# Side-chain variation in a nanobody designed against PF0239

The target is the UPF0147 protein PF0239 from Pyrococcus furiosus: MIVEVVVMTNIEERINQIIQVLREQVVQDTAVPRNIRRAAEQAIEALQNKEKEPAVRAADAIAILEEISEDPNMPLHTRTIIWEVLGALEQIK

The starting binder is a nanobody of 124 residues: QVQLQESGGGLVQPGGSLRLSCAASGFTIRTSGMSWVRQAPGEGREWVSGIIGRLNTIDYADSVKGRFTIARDNVKNTLYLLMDSLKSDDTAVYYCAKARIPRNIGDISRMGSWGQGTQVTVSS

Here is the predicted structure of the unmutated complex.
């Protein structure tokens, strides 16, 4: 039995969690089309750009993921993951 | 079919605490965007708090930050709102809502499913 008590984490830790989901659930999933995996890689690179503020990194990653968010070849489970990532990125201000 | 059932409301004194529950069926709350929304008498609906899927992204309305805590139990498929330091202006019907997609949890217009609500009354 697991009750998730959600604890506020700092912004950099939240970005790292998003990066892990993108890497593990999209980039490393060979069932996901290459263009979608490439977009996830580009989003990860944008999020890791420490020369920019977190909100700017998040905005750049959103722009990249929005471009593929309606791709008809995206598997349903991957589309859900991308929506969750987009939602999490929108909370980084 | 998606169903949401709230419980745990009641009458409480100012400064008191309540825990609201929302039992979900027909979908998995861990991978969903879920929100608590309240409606005071004669007023519109006010978003209170939400959580998005497996990233545990949470947010709170400014009026409840520091007093309310959103939580969930993935085994029981149940969402919670732990309310502390209750005030009279917290009096409302509290609804559990599922967003149509696991995004935009603060946008009431994008909720696809709603519970029946549970009454919270804060009165001295």
């Amino acid at each position: 039995m697991i009750v998730e008590v959600v604890v506020m984490t700092n912004i950099e830790e939240r970005i790292n969690q998003i990066i892990q989901v993108l890497r593990e659930q999209v980039v490393q999933d060979t069932a996901v089309p290459r263009n979608i995996r490439r977009a996830a890689e580009q989003a990860i690179e944008a999020l890791q750009n420490k020369e920019k503020e977190p909100a700017v990194r998040a905005a750049d990653a959103i722009a990249i993921l929005e471009e593929i968010s309606e791709d008809p070849n995206m598997p349903l489970h991957t589309r859900t993951i991308i929506w969750e990532v987009l939602g999490a990125l929108e909370q980084i201000k | 079919q998606v169903q949401l059932q709230e419980s745990g409301g009641g009458l409480v004194q100012p400064g008191g605490s309540l825990r609201l529950s929302c039992a979900a069926s027909g979908f998995t709350i861990r991978t969903s965007g879920m929100s608590w929304v309240r409606q005071a008498p004669g007023e519109g609906r006010e978003w209170v708090s939400g959580i998005i899927g497996r990233l545990n992204t949470i947010d709170y309305a400014d009026s409840v930050k520091g007093r309310f805590t959103i939580a969930r139990d993935n085994v029981k498929n149940t969402l919670y709102l732990l309310m502390d330091s209750l005030k009279s202006d917290d009096t409302a019907v509290y609804y559990c809502a599922k967003a149509r997609i696991p995004r935009n949890i603060g946008d009431i217009s994008r909720m696809g499913s709603w519970g029946q609500g549970t009454q919270v009354t804060v009165s001295s």

The site combines a helical surface with the target's N-terminal loop. On the helices, nonpolar V21, W83, V85, L86 and A88 lie among acidic E66, E84 and E90. The binder's CDR2 loop initially places I52 against target E84 and G87, L55 against V21 and V85, and R54 in a salt bridge with E84. From CDR3, I101 and P102 cover target W83, while R103 pairs with E66 and E90. Framework R72 reaches target E4.

Residues are numbered sequentially along each chain, without an antibody numbering scheme. All structures and binding outcomes here are computed predictions, not experimental findings. Each mutant is compared with its template, the best design so far.

## 1. I58V + G106R

The mutant I58V + G106R scores level with the starting design, which remains the template. Binder I58 originally rests on target V6 and M8, whereas G106 has no stable partner. The model cannot place the mutant reliably, so the contacts of the shorter valine and the added arginine are unknown.

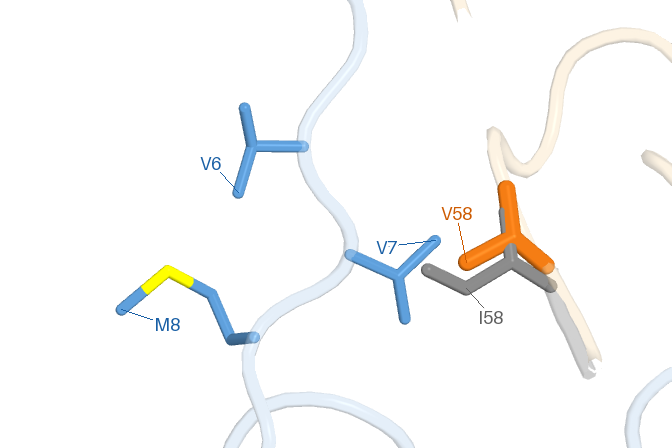
I58V beside target V6, V7 and M8, with the old side chain in gray, the new one in orange and target residues in blue. Here and below, any dashes link polar atoms that lie close in one sampled model; the text follows the consensus of the predictions, so the two can differ.

## 2. R30H + I58V

Combining R30H + I58V leaves predicted binding about the same, and the template stands. Binder position 30 makes no lasting contact as either residue. Valine, a carbon shorter than isoleucine, keeps target V6 but gives up M8. The framework picks up target M1 and I2, with no evident net benefit.

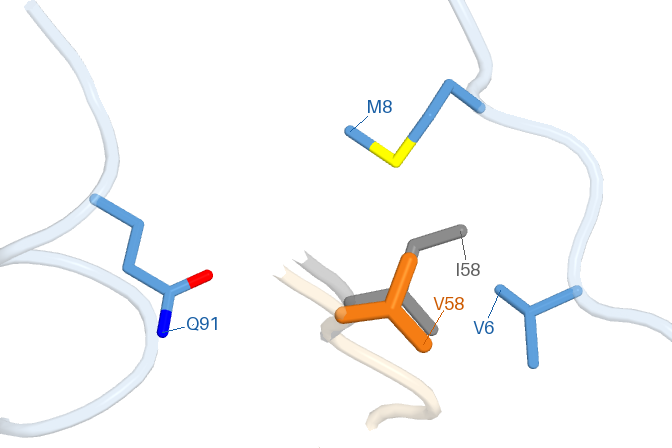
I58V with target V6, M8 and Q91.

## 3. I29F + G33L

With I29F + G33L, the design scores slightly above the template and replaces it. Neither CDR1 position engages the target steadily, before or after, but binder N104 gains a backbone hydrogen bond to target E90. The larger nonpolar side chains may adjust how the binder's loops sit together, although this is an inference.

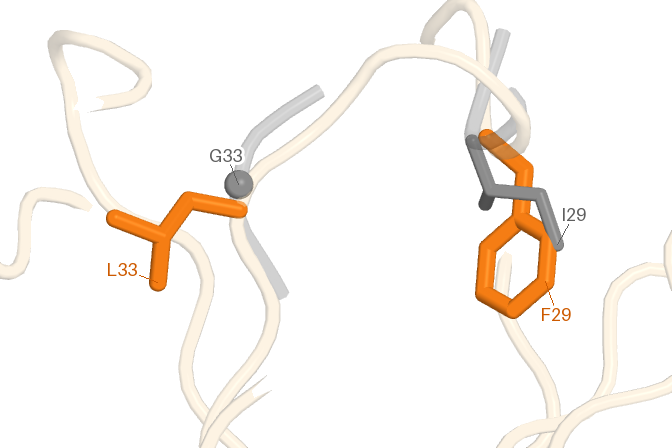
I29F + G33L, with no target residue near enough to draw.

## 4. R30S + G53N + I58V

R30S + G53N + I58V is a far better predicted binder, and all three swaps are carried forward. Binder positions 30 and 53 still lack steady contacts, and position 58 goes from resting on target V6 to grazing it. Elsewhere, binder I52 and L55 gain packing against target E84, while L55 leaves Q17. Since I58V appeared in two neutral mutants, an indirect effect of the other swaps is plausible, but neither is isolated.

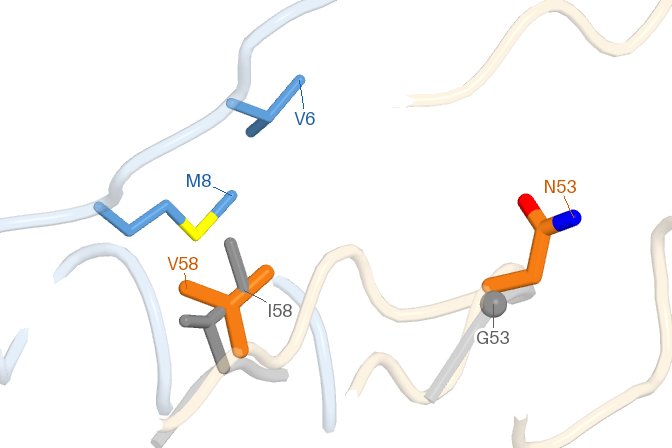
I58V + G53N, shown with target V6 and M8.

## 5. I101V + N104A

By the model, I101V + N104A is less likely to bind, and it is set aside. Binder V101 still meets target W83, though valine offers the indole ring less nonpolar surface than isoleucine. Binder A104 keeps the backbone hydrogen bond to target E90 but lacks asparagine's side-chain bond. The decline cannot be assigned to either change.

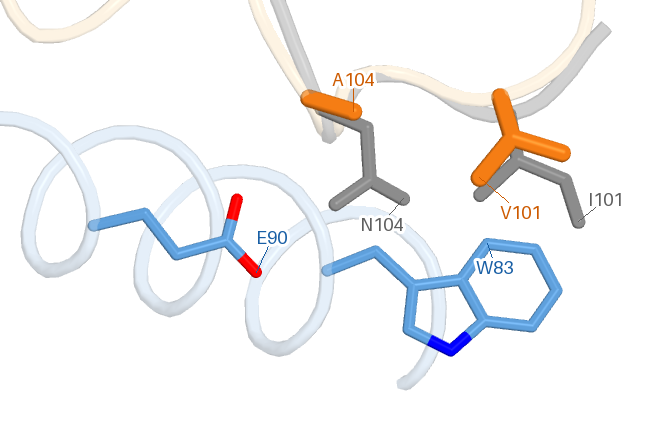
I101V + N104A next to target W83 and E90.

## 6. N56I + T57F

The pair N56I + T57F scores far below the template. Binder position 56 stays on target V6. The ring of F57 retains threonine's contacts with target A88 and Q91 and extends to M8, R14 and I92. However, binder L55 loses target I18, V85 and A88, suggesting that the added bulk dislodges a well-seated neighbor.

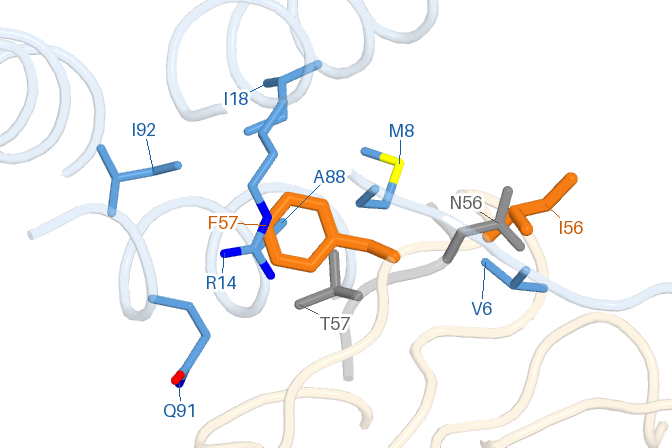
N56I + T57F among target V6, M8, R14, A88, Q91 and I92.

## 7. I52Y + D59Q

I52Y + D59Q yields a much poorer predicted binder. In the template, binder I52 lies against target E84 and G87, and D59 against Q91. No dependable arrangement emerges for the mutant. Target G87 has no side chain and allows a close approach to the helix, which tyrosine may be too large to preserve, though D59Q could also contribute.

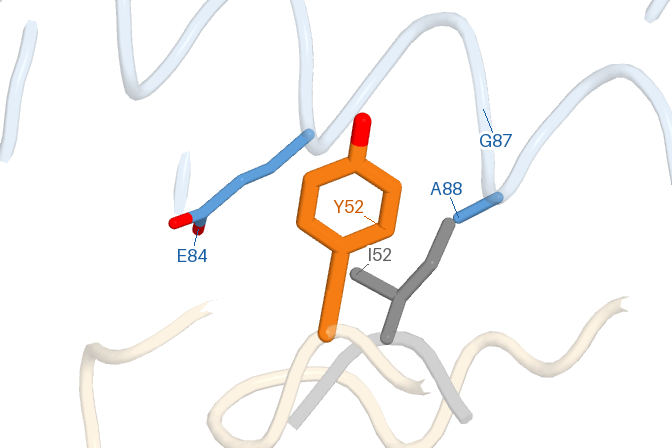
I52Y with target E84, G87 and A88.

## 8. T31S + N104F

The model rates T31S + N104F far more likely to bind, making it the new template. Binder S31 brushes target T80 and E84, as threonine did. Binder F104 gives up asparagine's hydrogen bonds to target E90 and only skims that residue. These bonds are evidently dispensable here, but the contacts do not explain the gain or show which swap produces it.

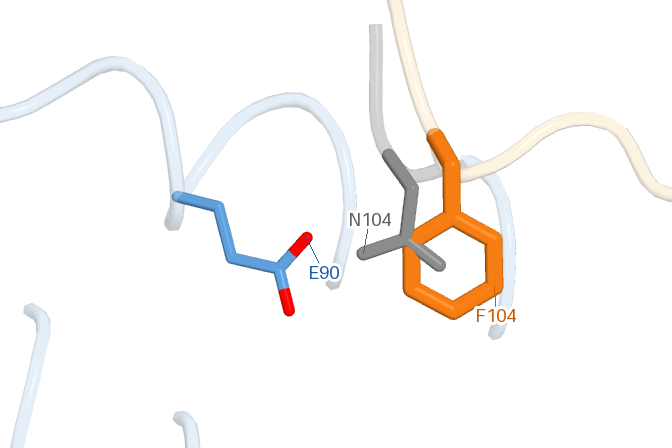
N104F beside target E90.

## 9. S32N + D59T

Introducing S32N + D59T gives a poorer predicted binder, so neither swap is kept. Binder position 32 remains at the edge of target E84, while T59 sits more fully on Q91 than aspartate did. Binder S31 also gains a hydrogen bond to target E84. These added contacts leave the decline unexplained.

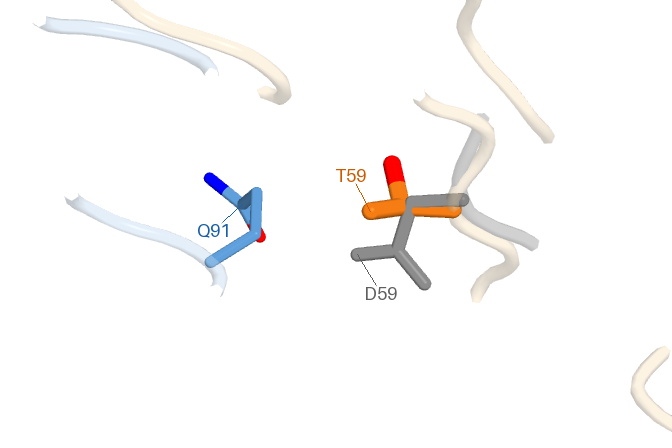
D59T beside target Q91.

## 10. S31T + N56S + F104G

The triple mutant S31T + N56S + F104G scores below the template. All three positions touch the target only lightly, before and after. Binder L55 and D59 gain hydrogen bonds, but L55 loses its packing with target I18, and R103 with W83. That lost packing may matter, as may the flexibility glycine brings to CDR3.

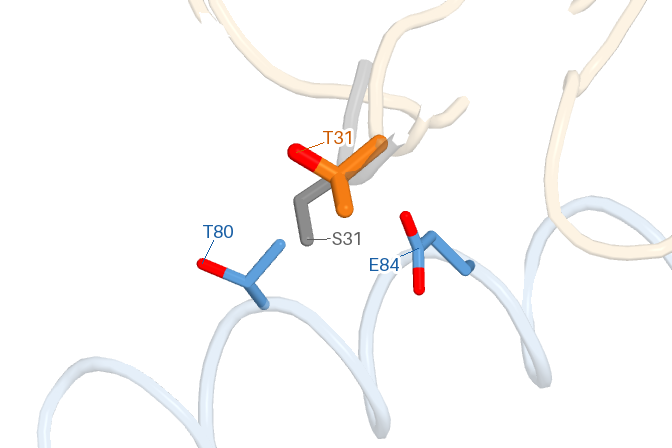
S31T near target T80 and E84.

## 11. S31R + R103M

With S31R + R103M, the model finds binding much less likely. Binder S31 is peripheral in the template, whereas R103 forms salt bridges with target E66 and E90 and lies along W83 and L86. Methionine offers nonpolar length without the charge. Lost charge pairing is a reasonable explanation, although the mutant's placement is uncertain and R31 adds bulk of its own.

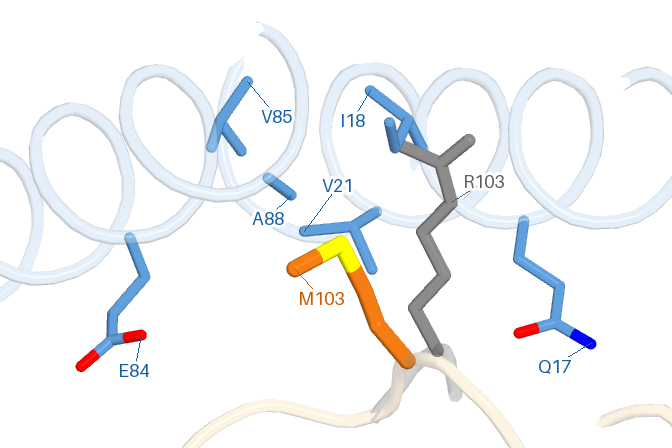
R103M, with the old binder overlaid on the new pose and target Q17, I18, V21, E84, V85 and A88 drawn.

## 12. S31G + N53G

S31G + N53G scores far below the template. Binder G31 loses serine's faint contact with target T80, and G53 grazes E84, where asparagine had no steady partner. The whole binder shifts: I52 loses target E84, and L55 loses I18 and A88. Because glycine frees the backbone, one or both replaced residues may help hold the loops in position.

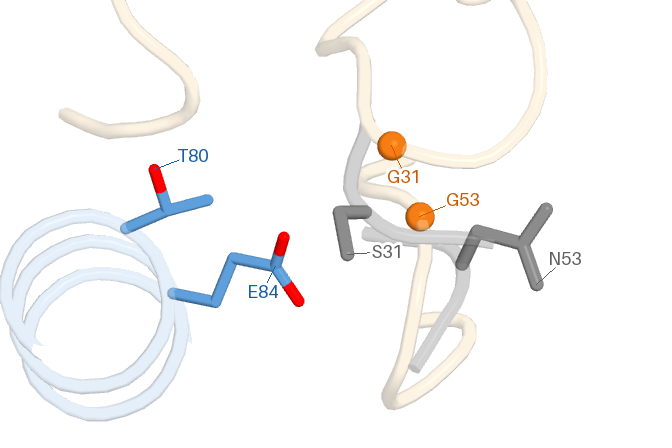
S31G + N53G with target T80 and E84.

## 13. L55W + F104H

A much poorer predicted binder results from L55W + F104H. Binder W55 keeps leucine's partners, target I18, V21, E84, V85 and A88, and adds Q17 and hydrogen bonds to R14 and E84. Binder H104 restores hydrogen bonding to target E90. Meanwhile, binder T57 loses target A88 and R103 loses W83, so accommodating the new rings may cost packing elsewhere.

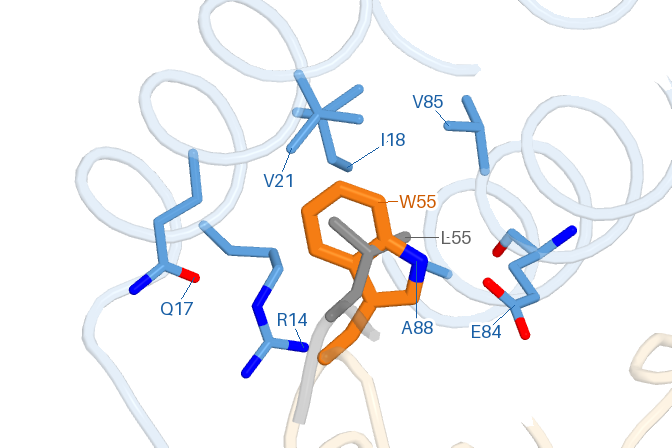
L55W among target R14, Q17, I18, V21, E84, V85 and A88.

## 14. S30H + R103Y

The mutant S30H + R103Y is far less likely to bind, by the model. Binder H30 loses serine's marginal contact with target E84. Binder Y103 still covers target W83 and L86, adds G87 and hydrogen-bonds to E90, but the salt bridges to E66 and E90 disappear. A neutral hydroxyl appears to be a poor substitute for a positive charge at this acidic patch.

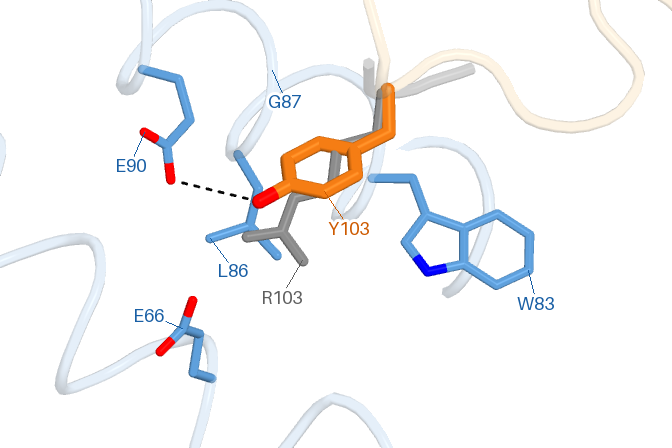
R103Y with target E66, W83, L86, G87 and E90.

## 15. R54K + F104E

Together, R54K + F104E score far below the template. Binder K54 remains against target E84 but, despite its positive charge, loses arginine's salt bridge and its contact with V21. Binder E104, like phenylalanine, only skims target E90, yet it brings like charges together. Either the lost pairing or repulsion could account for the drop.

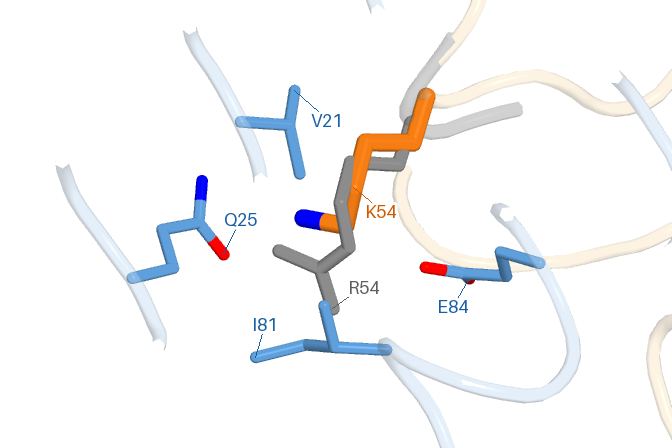
R54K near target V21, Q25, I81 and E84.

## 16. L55Y + P102G + I105E

L55Y + P102G + I105E makes a far poorer predicted binder. In the template, binder L55 occupies the patch around target V21 and V85, P102 meets W83 and shares a backbone hydrogen bond with E84, and I105 rests on Q91. The mutant has no trustworthy modelled position. Added bulk, a looser loop and another negative charge are all possible causes.

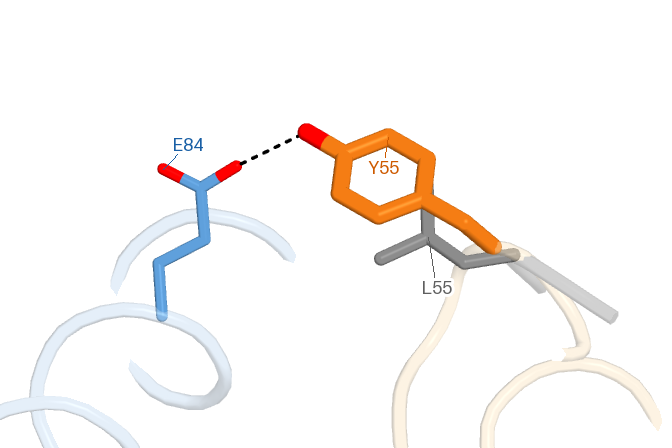
L55Y and target E84, with the old binder superimposed on the new pose.

## 17. I101L + R103Y

For I101L + R103Y, modelled binding is much less likely, and the template is retained. The swaps alter the branching of binder I101, which lies on target W83, and remove the charge that pairs with target E66 and E90. The new contacts cannot be established, but the result agrees with the other replacements of binder R103.

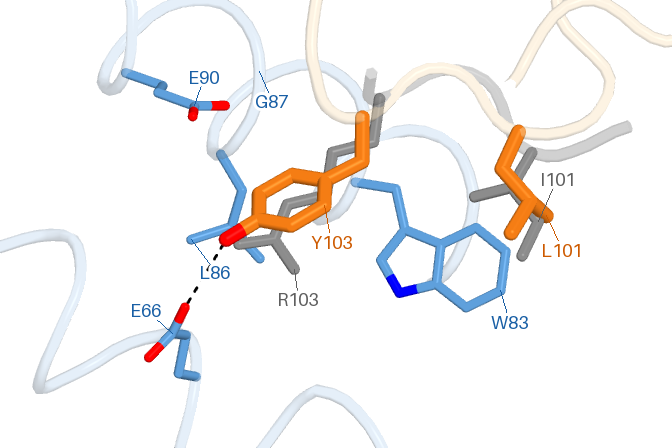
I101L + R103Y with target E66, W83, L86, G87 and E90.

## The resulting design and the target's preferences

The best design overall is mutant 8, which carries I29F + R30S + T31S + G33L + G53N + I58V + N104F and scores far above the start, with a confidently modelled interface.

Its sequence is: QVQLQESGGGLVQPGGSLRLSCAASGFTFSSSLMSWVRQAPGEGREWVSGIINRLNTVDYADSVKGRFTIARDNVKNTLYLLMDSLKSDDTAVYYCAKARIPRFIGDISRMGSWGQGTQVTVSS

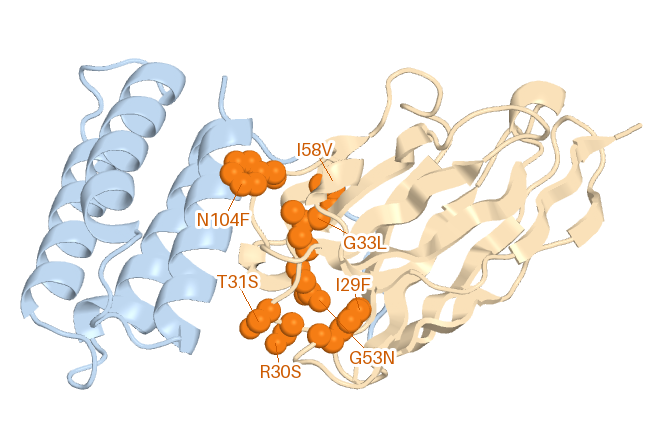
The final complex, with the target in pale blue, the binder in pale orange and side chains that differ from the start as orange spheres.

The predictions favor arginine at binder positions 54 and 103, where it combines charge pairing with packing: R54 with target E84 and V21, and R103 with E66, E90, W83 and L86. They also favor moderately sized side chains on the helical surface, with binder I52 over target G87, L55 against I18, V21 and V85, and T57 on A88 and Q91. Nonpolar I101 and P102 in CDR3 cover target W83, and I105 meets Q91. Framework R72, K76 and Y80 engage the target's N-terminal loop.

The predicted gains come from around this core, in combinations that include binder S30, S31, N53 and F104, although no swap is tested alone. The predictions disfavor mutants that put aromatic bulk at binder positions 52, 55 or 57, replace either arginine, introduce glycine into the binding loops, or add acidic residues to CDR3. In these models, extra contacts tend not to compensate for disturbing the existing salt bridges and nonpolar packing.